A nanobody against the bacterial transcriptional regulator SlyA

The starting design was a nanobody of 114 residues that lay against helices and neighbouring loops of SlyA, using framework residues as well as its three binding loops, CDR1 to CDR3. Binding was never measured, and all structures and outcomes described here were computed predictions. Residues are numbered sequentially along each chain, not by an antibody scheme.

Target sequence: MGQVFKWLSILGRLSNVYADQQFKELNINSSHHVFIIHICINPGITQDKLKTLIYVHPSNITRALDYLEKEEYLTRETFVNDKRTSRLYPTEKAYKAFDTINKVMSDWETMITEDMTEEQAAEFLTLLKQAGNKGTEYFFGR

Starting nanobody: QVQLVESGGGLVQAGGSLRLSCAASGSIGTILGMGWYRQAPGKQRELVAAINYDGDINYADSVKGRFTLSRDNAKNTVYLQMNSLKPEDTAVYYCNVVSSRAYWGQGTQVTVSS

Here is the predicted structure of the unmutated complex.
Amino acid sequence: MGQVFKWLSILGRLSNVYADQQFKELNINSSHHVFIIHICINPGITQDKLKTLIYVHPSNITRALDYLEKEEYLTRETFVNDKRTSRLYPTEKAYKAFDTINKVMSDWETMITEDMTEEQAAEFLTLLKQAGNKGTEYFFGR
Amino acid sequence: QVQLVESGGGLVQAGGSLRLSCAASGSIGTILGMGWYRQAPGKQRELVAAINYDGDINYADSVKGRFTLSRDNAKNTVYLQMNSLKPEDTAVYYCNVVSSRAYWGQGTQVTVSS
């Protein structure tokens, strides 16, 4: 009866609510933090490459990057008129936010797995990755 | 507890070479990226070179062809070979290691005299 669909939707919605609350002091929300994470892990990443990692509509990527640049979380190095070829570099502000964002995400994971053993939580992550890979295969080709 | 040990800085004449190293130790977890940033007086800290999670290496345009980043995964160590040094390369060079947190070294001074 679509129970997996239901519970993934509930967890997704609640994680966004939690992230919006926790990220207020960073002046970002649940639509921004994943960009900071990826740019900190891959300094110099192009917008085109970032698109392959985040799985959101391209117009949402441009809007988020413009906001994060305005908020001084990233800088751009642009060599052509097309922003998609720009290289994105994290600022010191981004690296500090990276630490906070990861703690917030870790705290959320701890809270939702509180009633699981360590073995159960590890298996939960493994199964989530398997399902996620299947979803990306369906939409982005394999 | 995480420690980054930087070495290899110093004073060198223009055209010379230096090799920086940074060894990460302690409870650092899974390393997602390693690299070097630099900061000259009165300027913002800028990327010099970084190796990403997938093994891709990104260099600042100002150092391409002169600097080479390499990594020894067994030692959790990243190296920066700096050749054809210019006075403009004078800065404090900071090691950066990214895992569940972003870690920074204390910095090592590189001074290039003309």

The target's Y95 was surrounded by the nanobody's Y37, N96, A102 and W104, while the target's E92 and D99 formed salt bridges with the nanobody's R45 and R101, respectively. A second patch of SlyA, from I41 to G44, met CDR1, CDR2 and framework residue L47. Each round made one replacement in the nanobody and was judged against the reference, meaning the best design up to that point.

Round 1 changed L to Y at position 32, where the CDR1 leucine rested against the target's I41. Predicted affinity decreased sharply, and the starting design remained the reference. The variant could not be placed with confidence, possibly because the site had no room for an aromatic ring.

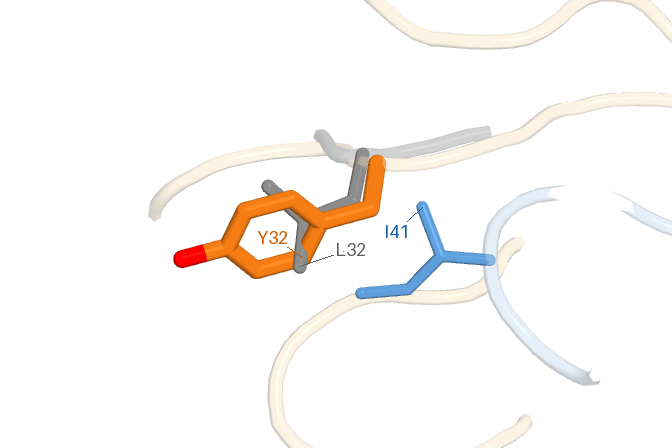
L to Y at position 32, overlaid on the earlier design's pose, with the old side chain in gray, the new one in orange and the target's I41 in blue. Throughout, dashed lines are the polar contacts of just the one model drawn; the text follows the consensus of the predictions, so the two can differ.

Round 2 changed N to A at position 96, a CDR3 residue lying against the target's Y95. The modelled interaction became much weaker, so asparagine stayed. No reliable binding arrangement emerged, which suggested that its amide helped to seat the tyrosine in a way a methyl group could not.

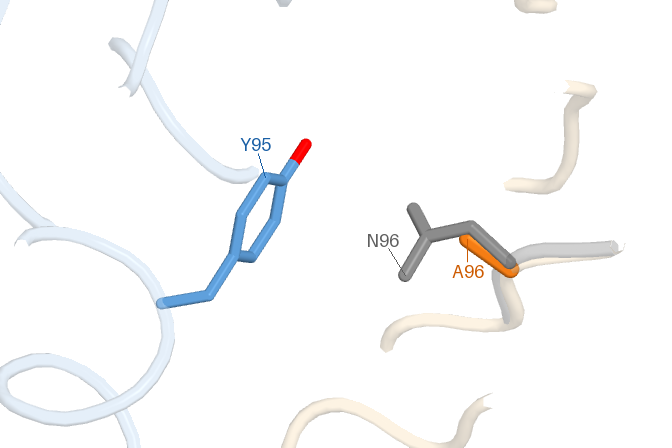
N to A at position 96, beside the target's Y95.

In round 3 the replacement was Y to I at position 53 of CDR2, where the tyrosine touched the target's I41. The modelled interface improved, and this variant became the reference. The isoleucine made no lasting contact with SlyA, so its contacts did not explain the gain, but the ring appeared dispensable.

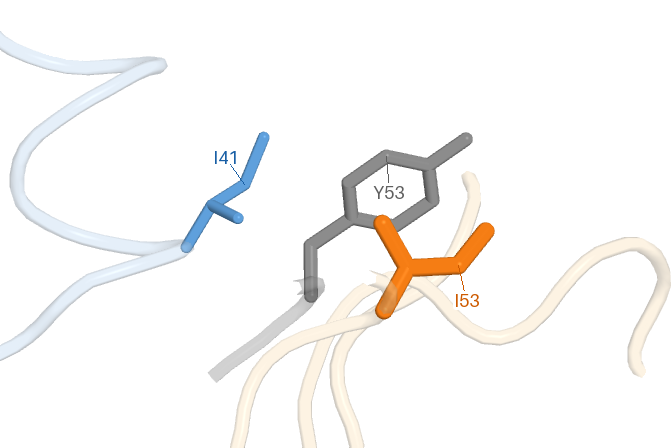
Y to I at position 53, with the target's I41.

Round 4 changed V to P at position 98 of CDR3, which leaned on the target's identically numbered F98. The variant was predicted to bind far more weakly and was discarded. Its placement was uncertain; proline restricts the backbone and lacks an amide hydrogen, and may have distorted the loop.

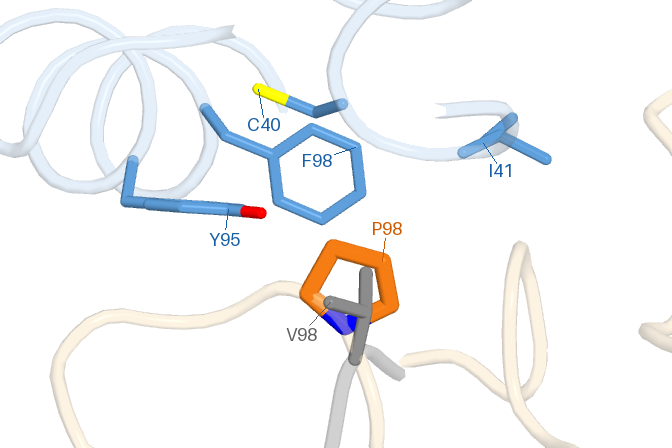
V to P at position 98, among the target's C40, I41, Y95 and F98.

Round 5 tried L to Y at position 32 with I53 now present, the leucine still resting on the target's I41. The modelled interface deteriorated severely, and leucine was retained. Again there was no dependable pose, so removing the ring at position 53 had apparently not made one acceptable here.

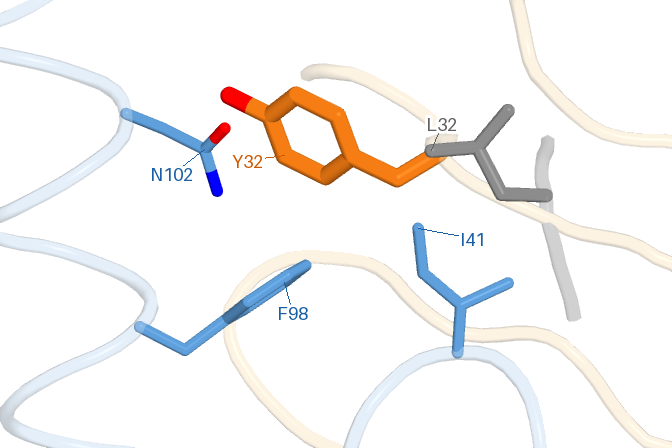
L to Y at position 32, with the target's I41, F98 and N102.

Round 6 changed V to I at position 98, lengthening the side chain that met the target's F98. Predicted affinity decreased, and valine stayed. The isoleucine reached the target's I41 and Y95 as well as its F98, but the extra carbon may have crowded a space that valine already filled.

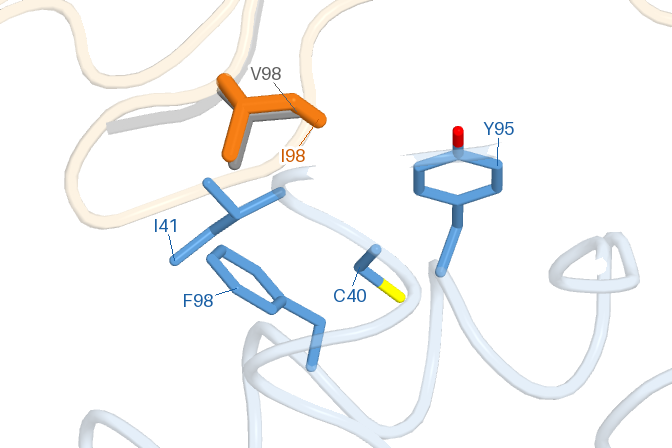
V to I at position 98, among the target's C40, I41, Y95 and F98.

Round 7 changed S to M at position 99, a CDR3 residue that only grazed the target's F98 and N102. The variant was expected to be a weaker binder and was not kept. Methionine made the same marginal contacts, while the nanobody's N96 lost its packing against the target's Y95, hinting that the longer side chain had shifted the loop.

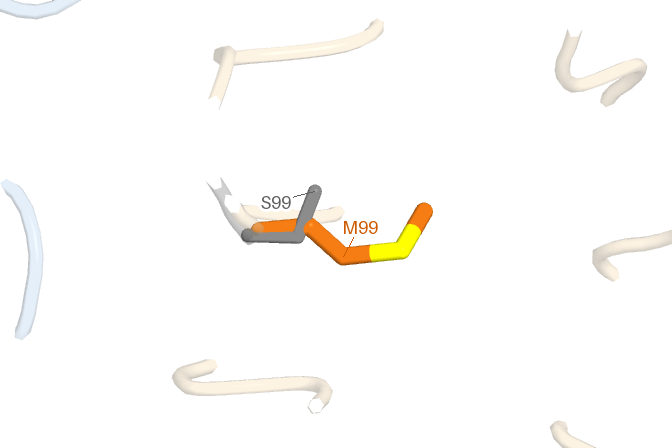
S to M at position 99, with no target residue near enough to draw.

In round 8 the replacement was L to T at position 32, the leucine next to the target's I41. The modelled interaction weakened greatly, leaving the reference unchanged. The variant found no convincing seat on SlyA. Threonine is shorter and more polar than leucine, and tyrosine bulkier, so the site seemed to need an aliphatic group of intermediate size.

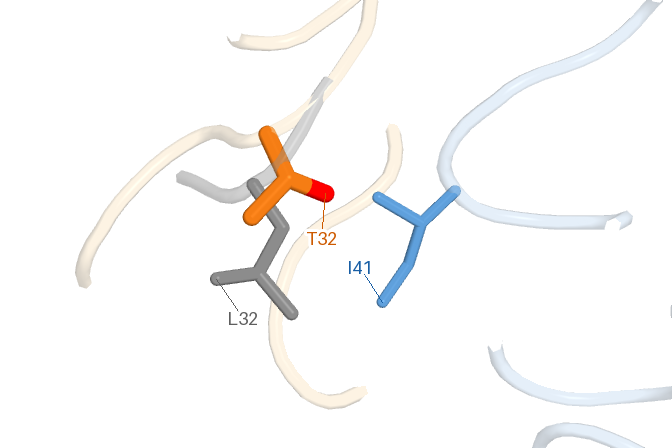
L to T at position 32, beside the target's I41.

Round 9 changed S to F at position 99, on the fringe of the target's F98 and N102. Predicted affinity fell steeply, and serine was retained. The ring scarcely brushed those same residues, so the cost probably came from accommodating its bulk within the nanobody.

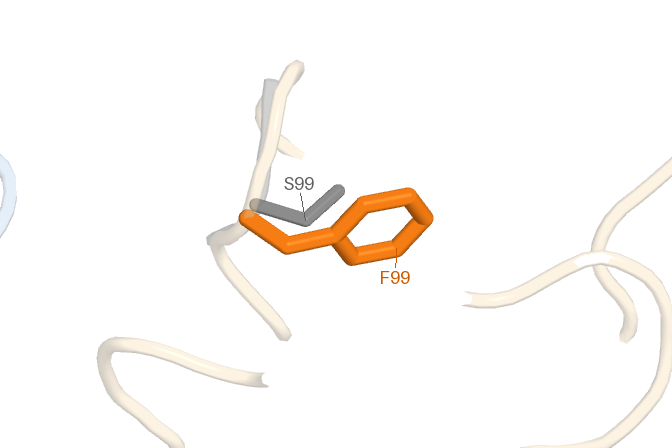
S to F at position 99, with no target residue within drawing range.

Round 10 changed S to R at position 100 of CDR3, whose backbone formed a hydrogen bond with the target's N102. The variant was predicted to bind more tightly and became the reference, carrying I53 and R100. Arginine kept the backbone bond and added no steady contact, leaving the source of the gain unclear.

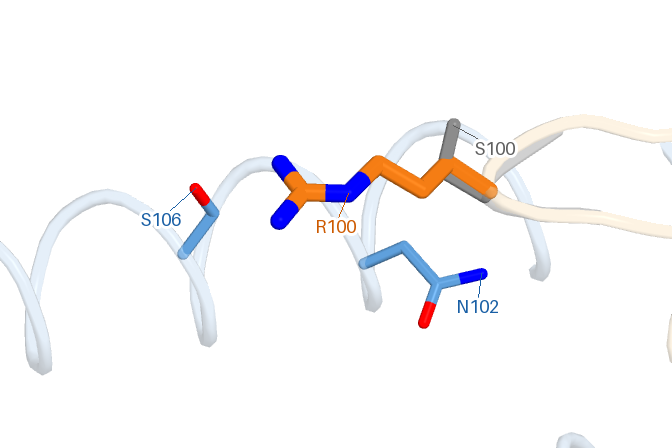
S to R at position 100, with the target's N102 and S106.

Round 11 changed T to I at position 30, a CDR1 residue without a persistent contact to SlyA. The modelled interaction got weaker, and threonine stayed. Isoleucine did not engage the target either, so the contacts offered no explanation.

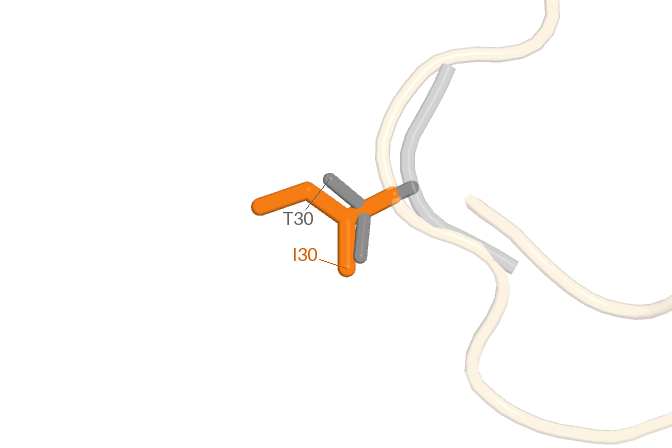
T to I at position 30, with no target residue close enough to show.

In round 12 the replacement was A to V at position 50 of CDR2, where alanine sat against the target's P43. The modelled interface deteriorated markedly, and the variant was dropped. Valine still touched the proline, but the nanobody's N96 no longer packed against the target's Y95, and its K64 moved away from the target's like-charged R87. The branched side chain may have acted as a wedge, outweighing any relief of repulsion.

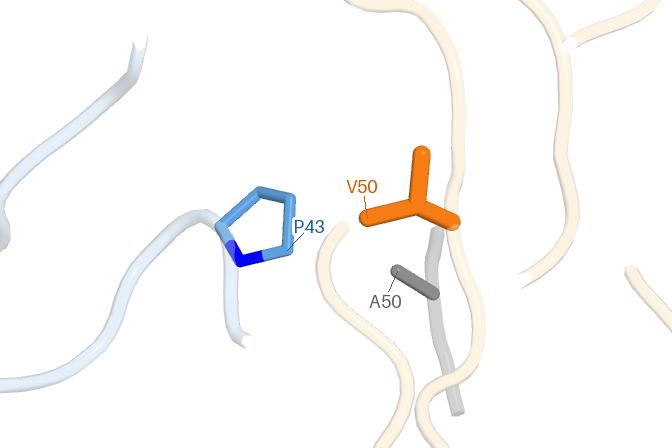
A to V at position 50, against the target's P43.

Round 13 changed A to H at position 102 of CDR3, where alanine touched the target's Y95 and made a backbone hydrogen bond to its D99. Predicted affinity increased, and H102 joined I53 and R100 in the reference. Histidine preserved those contacts, packed against the target's K96 and D99, and added hydrogen bonds to D99 and the backbone of Y95. The nanobody's W104 also gained a hydrogen bond to the target's E92. A ring able both to pack and to form hydrogen bonds probably suited this partly polar helix surface.

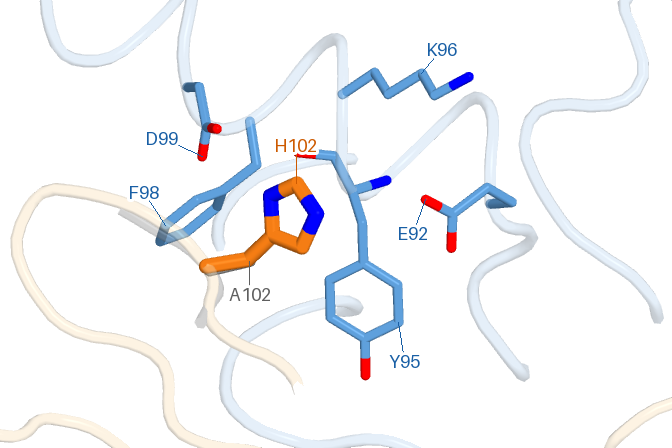
A to H at position 102, with the target's E92, Y95, K96, F98 and D99.

Round 14 changed R to K at position 100, the residue bonded through its backbone to the target's N102. Predicted affinity was essentially unchanged, and arginine remained. Lysine held the same bond, and the two long, positive side chains appeared interchangeable.

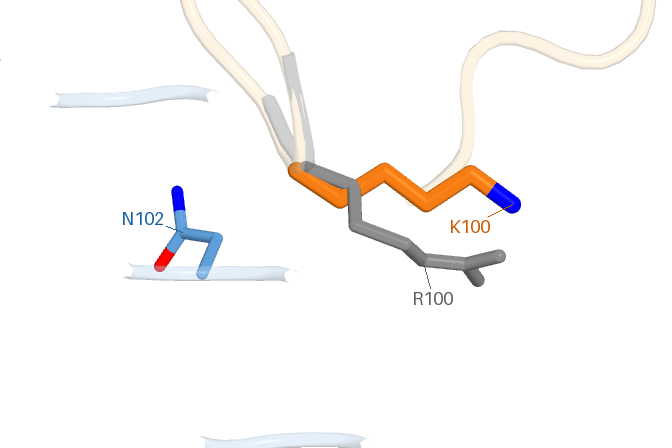
R to K at position 100, beside the target's N102.

Round 15 changed V to F at position 98, where the valine by now nestled among the target's I41, Y95 and F98. The result was expected to be a much weaker binder and was set aside. No trustworthy pose was obtained. Since even isoleucine had been unfavourable, the ring most likely overfilled the space.

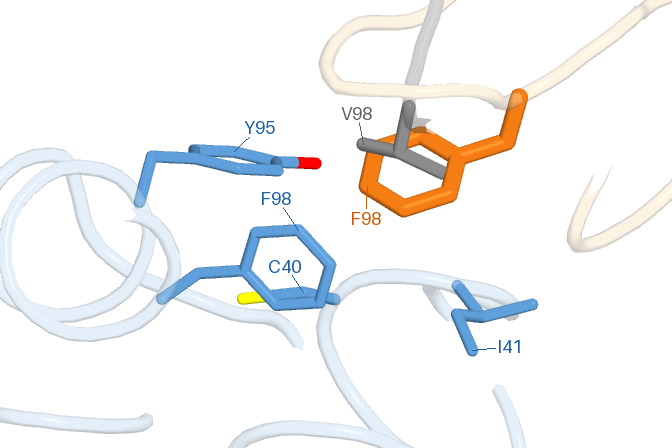
V to F at position 98, among the target's C40, I41, Y95 and F98.

In round 16 the replacement was R to N at position 101 of CDR3, where arginine still lay against the target's D99, though without its initial salt bridge. The modelled interaction was about as strong as before, and the reference stood. Asparagine made the same contact, suggesting that a positive charge was not essential here.

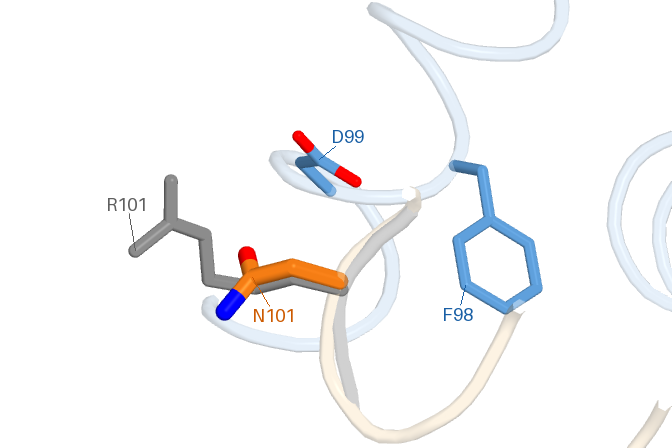
R to N at position 101, with the target's F98 and D99.

Round 17 changed S to G at position 99, where serine lightly brushed the target's F98 and N102. The modelled interface was little affected, and serine stayed. Glycine was equally peripheral. Taken with methionine and phenylalanine, this implied that smallness mattered more than the hydroxyl group.

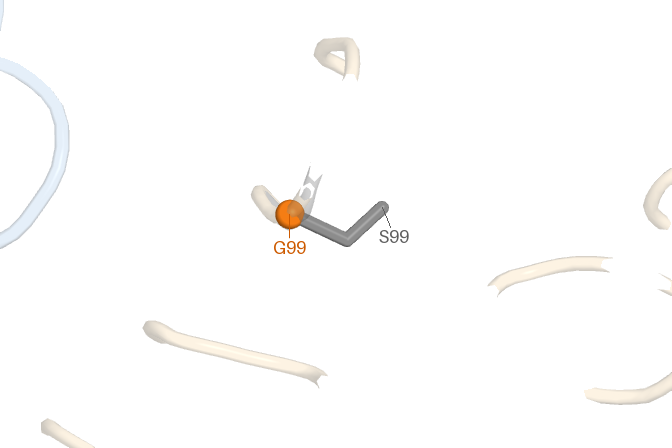
S to G at position 99, with no target residue near enough to appear.

The best design was the reference established in round 13, which combined Y to I at position 53, S to R at position 100 and A to H at position 102. It had a confidently modelled interface and was predicted to bind far more tightly than the starting nanobody.

Final nanobody: QVQLVESGGGLVQAGGSLRLSCAASGSIGTILGMGWYRQAPGKQRELVAAINIDGDINYADSVKGRFTLSRDNAKNTVYLQMNSLKPEDTAVYYCNVVSRRHYWGQGTQVTVSS

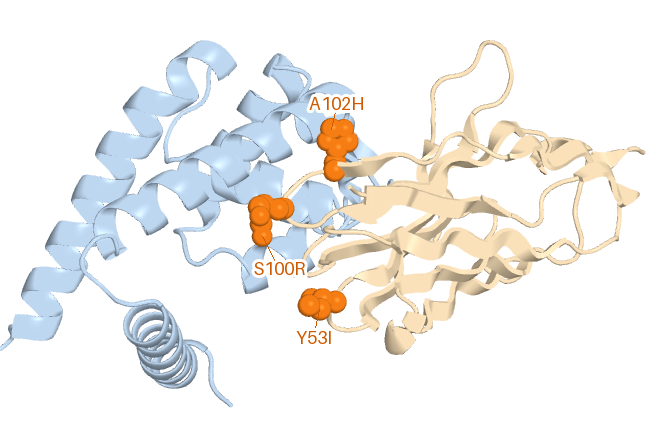
The whole final complex, with SlyA in pale blue, the nanobody in pale orange and the side chains that differ from the start as orange spheres.

Overall, the predictions favoured a binder that enclosed the target's Y95 with groups able both to pack and to form hydrogen bonds: Y37, N96, H102 and W104. The nanobody's R45 paired with the target's E92, and its L47, N52 and N58 covered the target loop from N42 to G44, although these residues, like Y37 and W104, were never varied. At the hydrophobic contacts the predictions favoured closely fitted aliphatic side chains, with the binder's L32 against the target's I41, A50 against its P43, and V98 among its I41, Y95 and F98.

Elsewhere in the binder they preferred isoleucine to tyrosine at position 53, threonine to isoleucine at 30, a small residue at 99 and arginine or lysine at 100, while accepting arginine or asparagine at 101. The changes to avoid, on the same computed evidence, were added bulk at 50, 98 or 99, proline at 98, tyrosine or threonine at 32, and trimming N96 to alanine.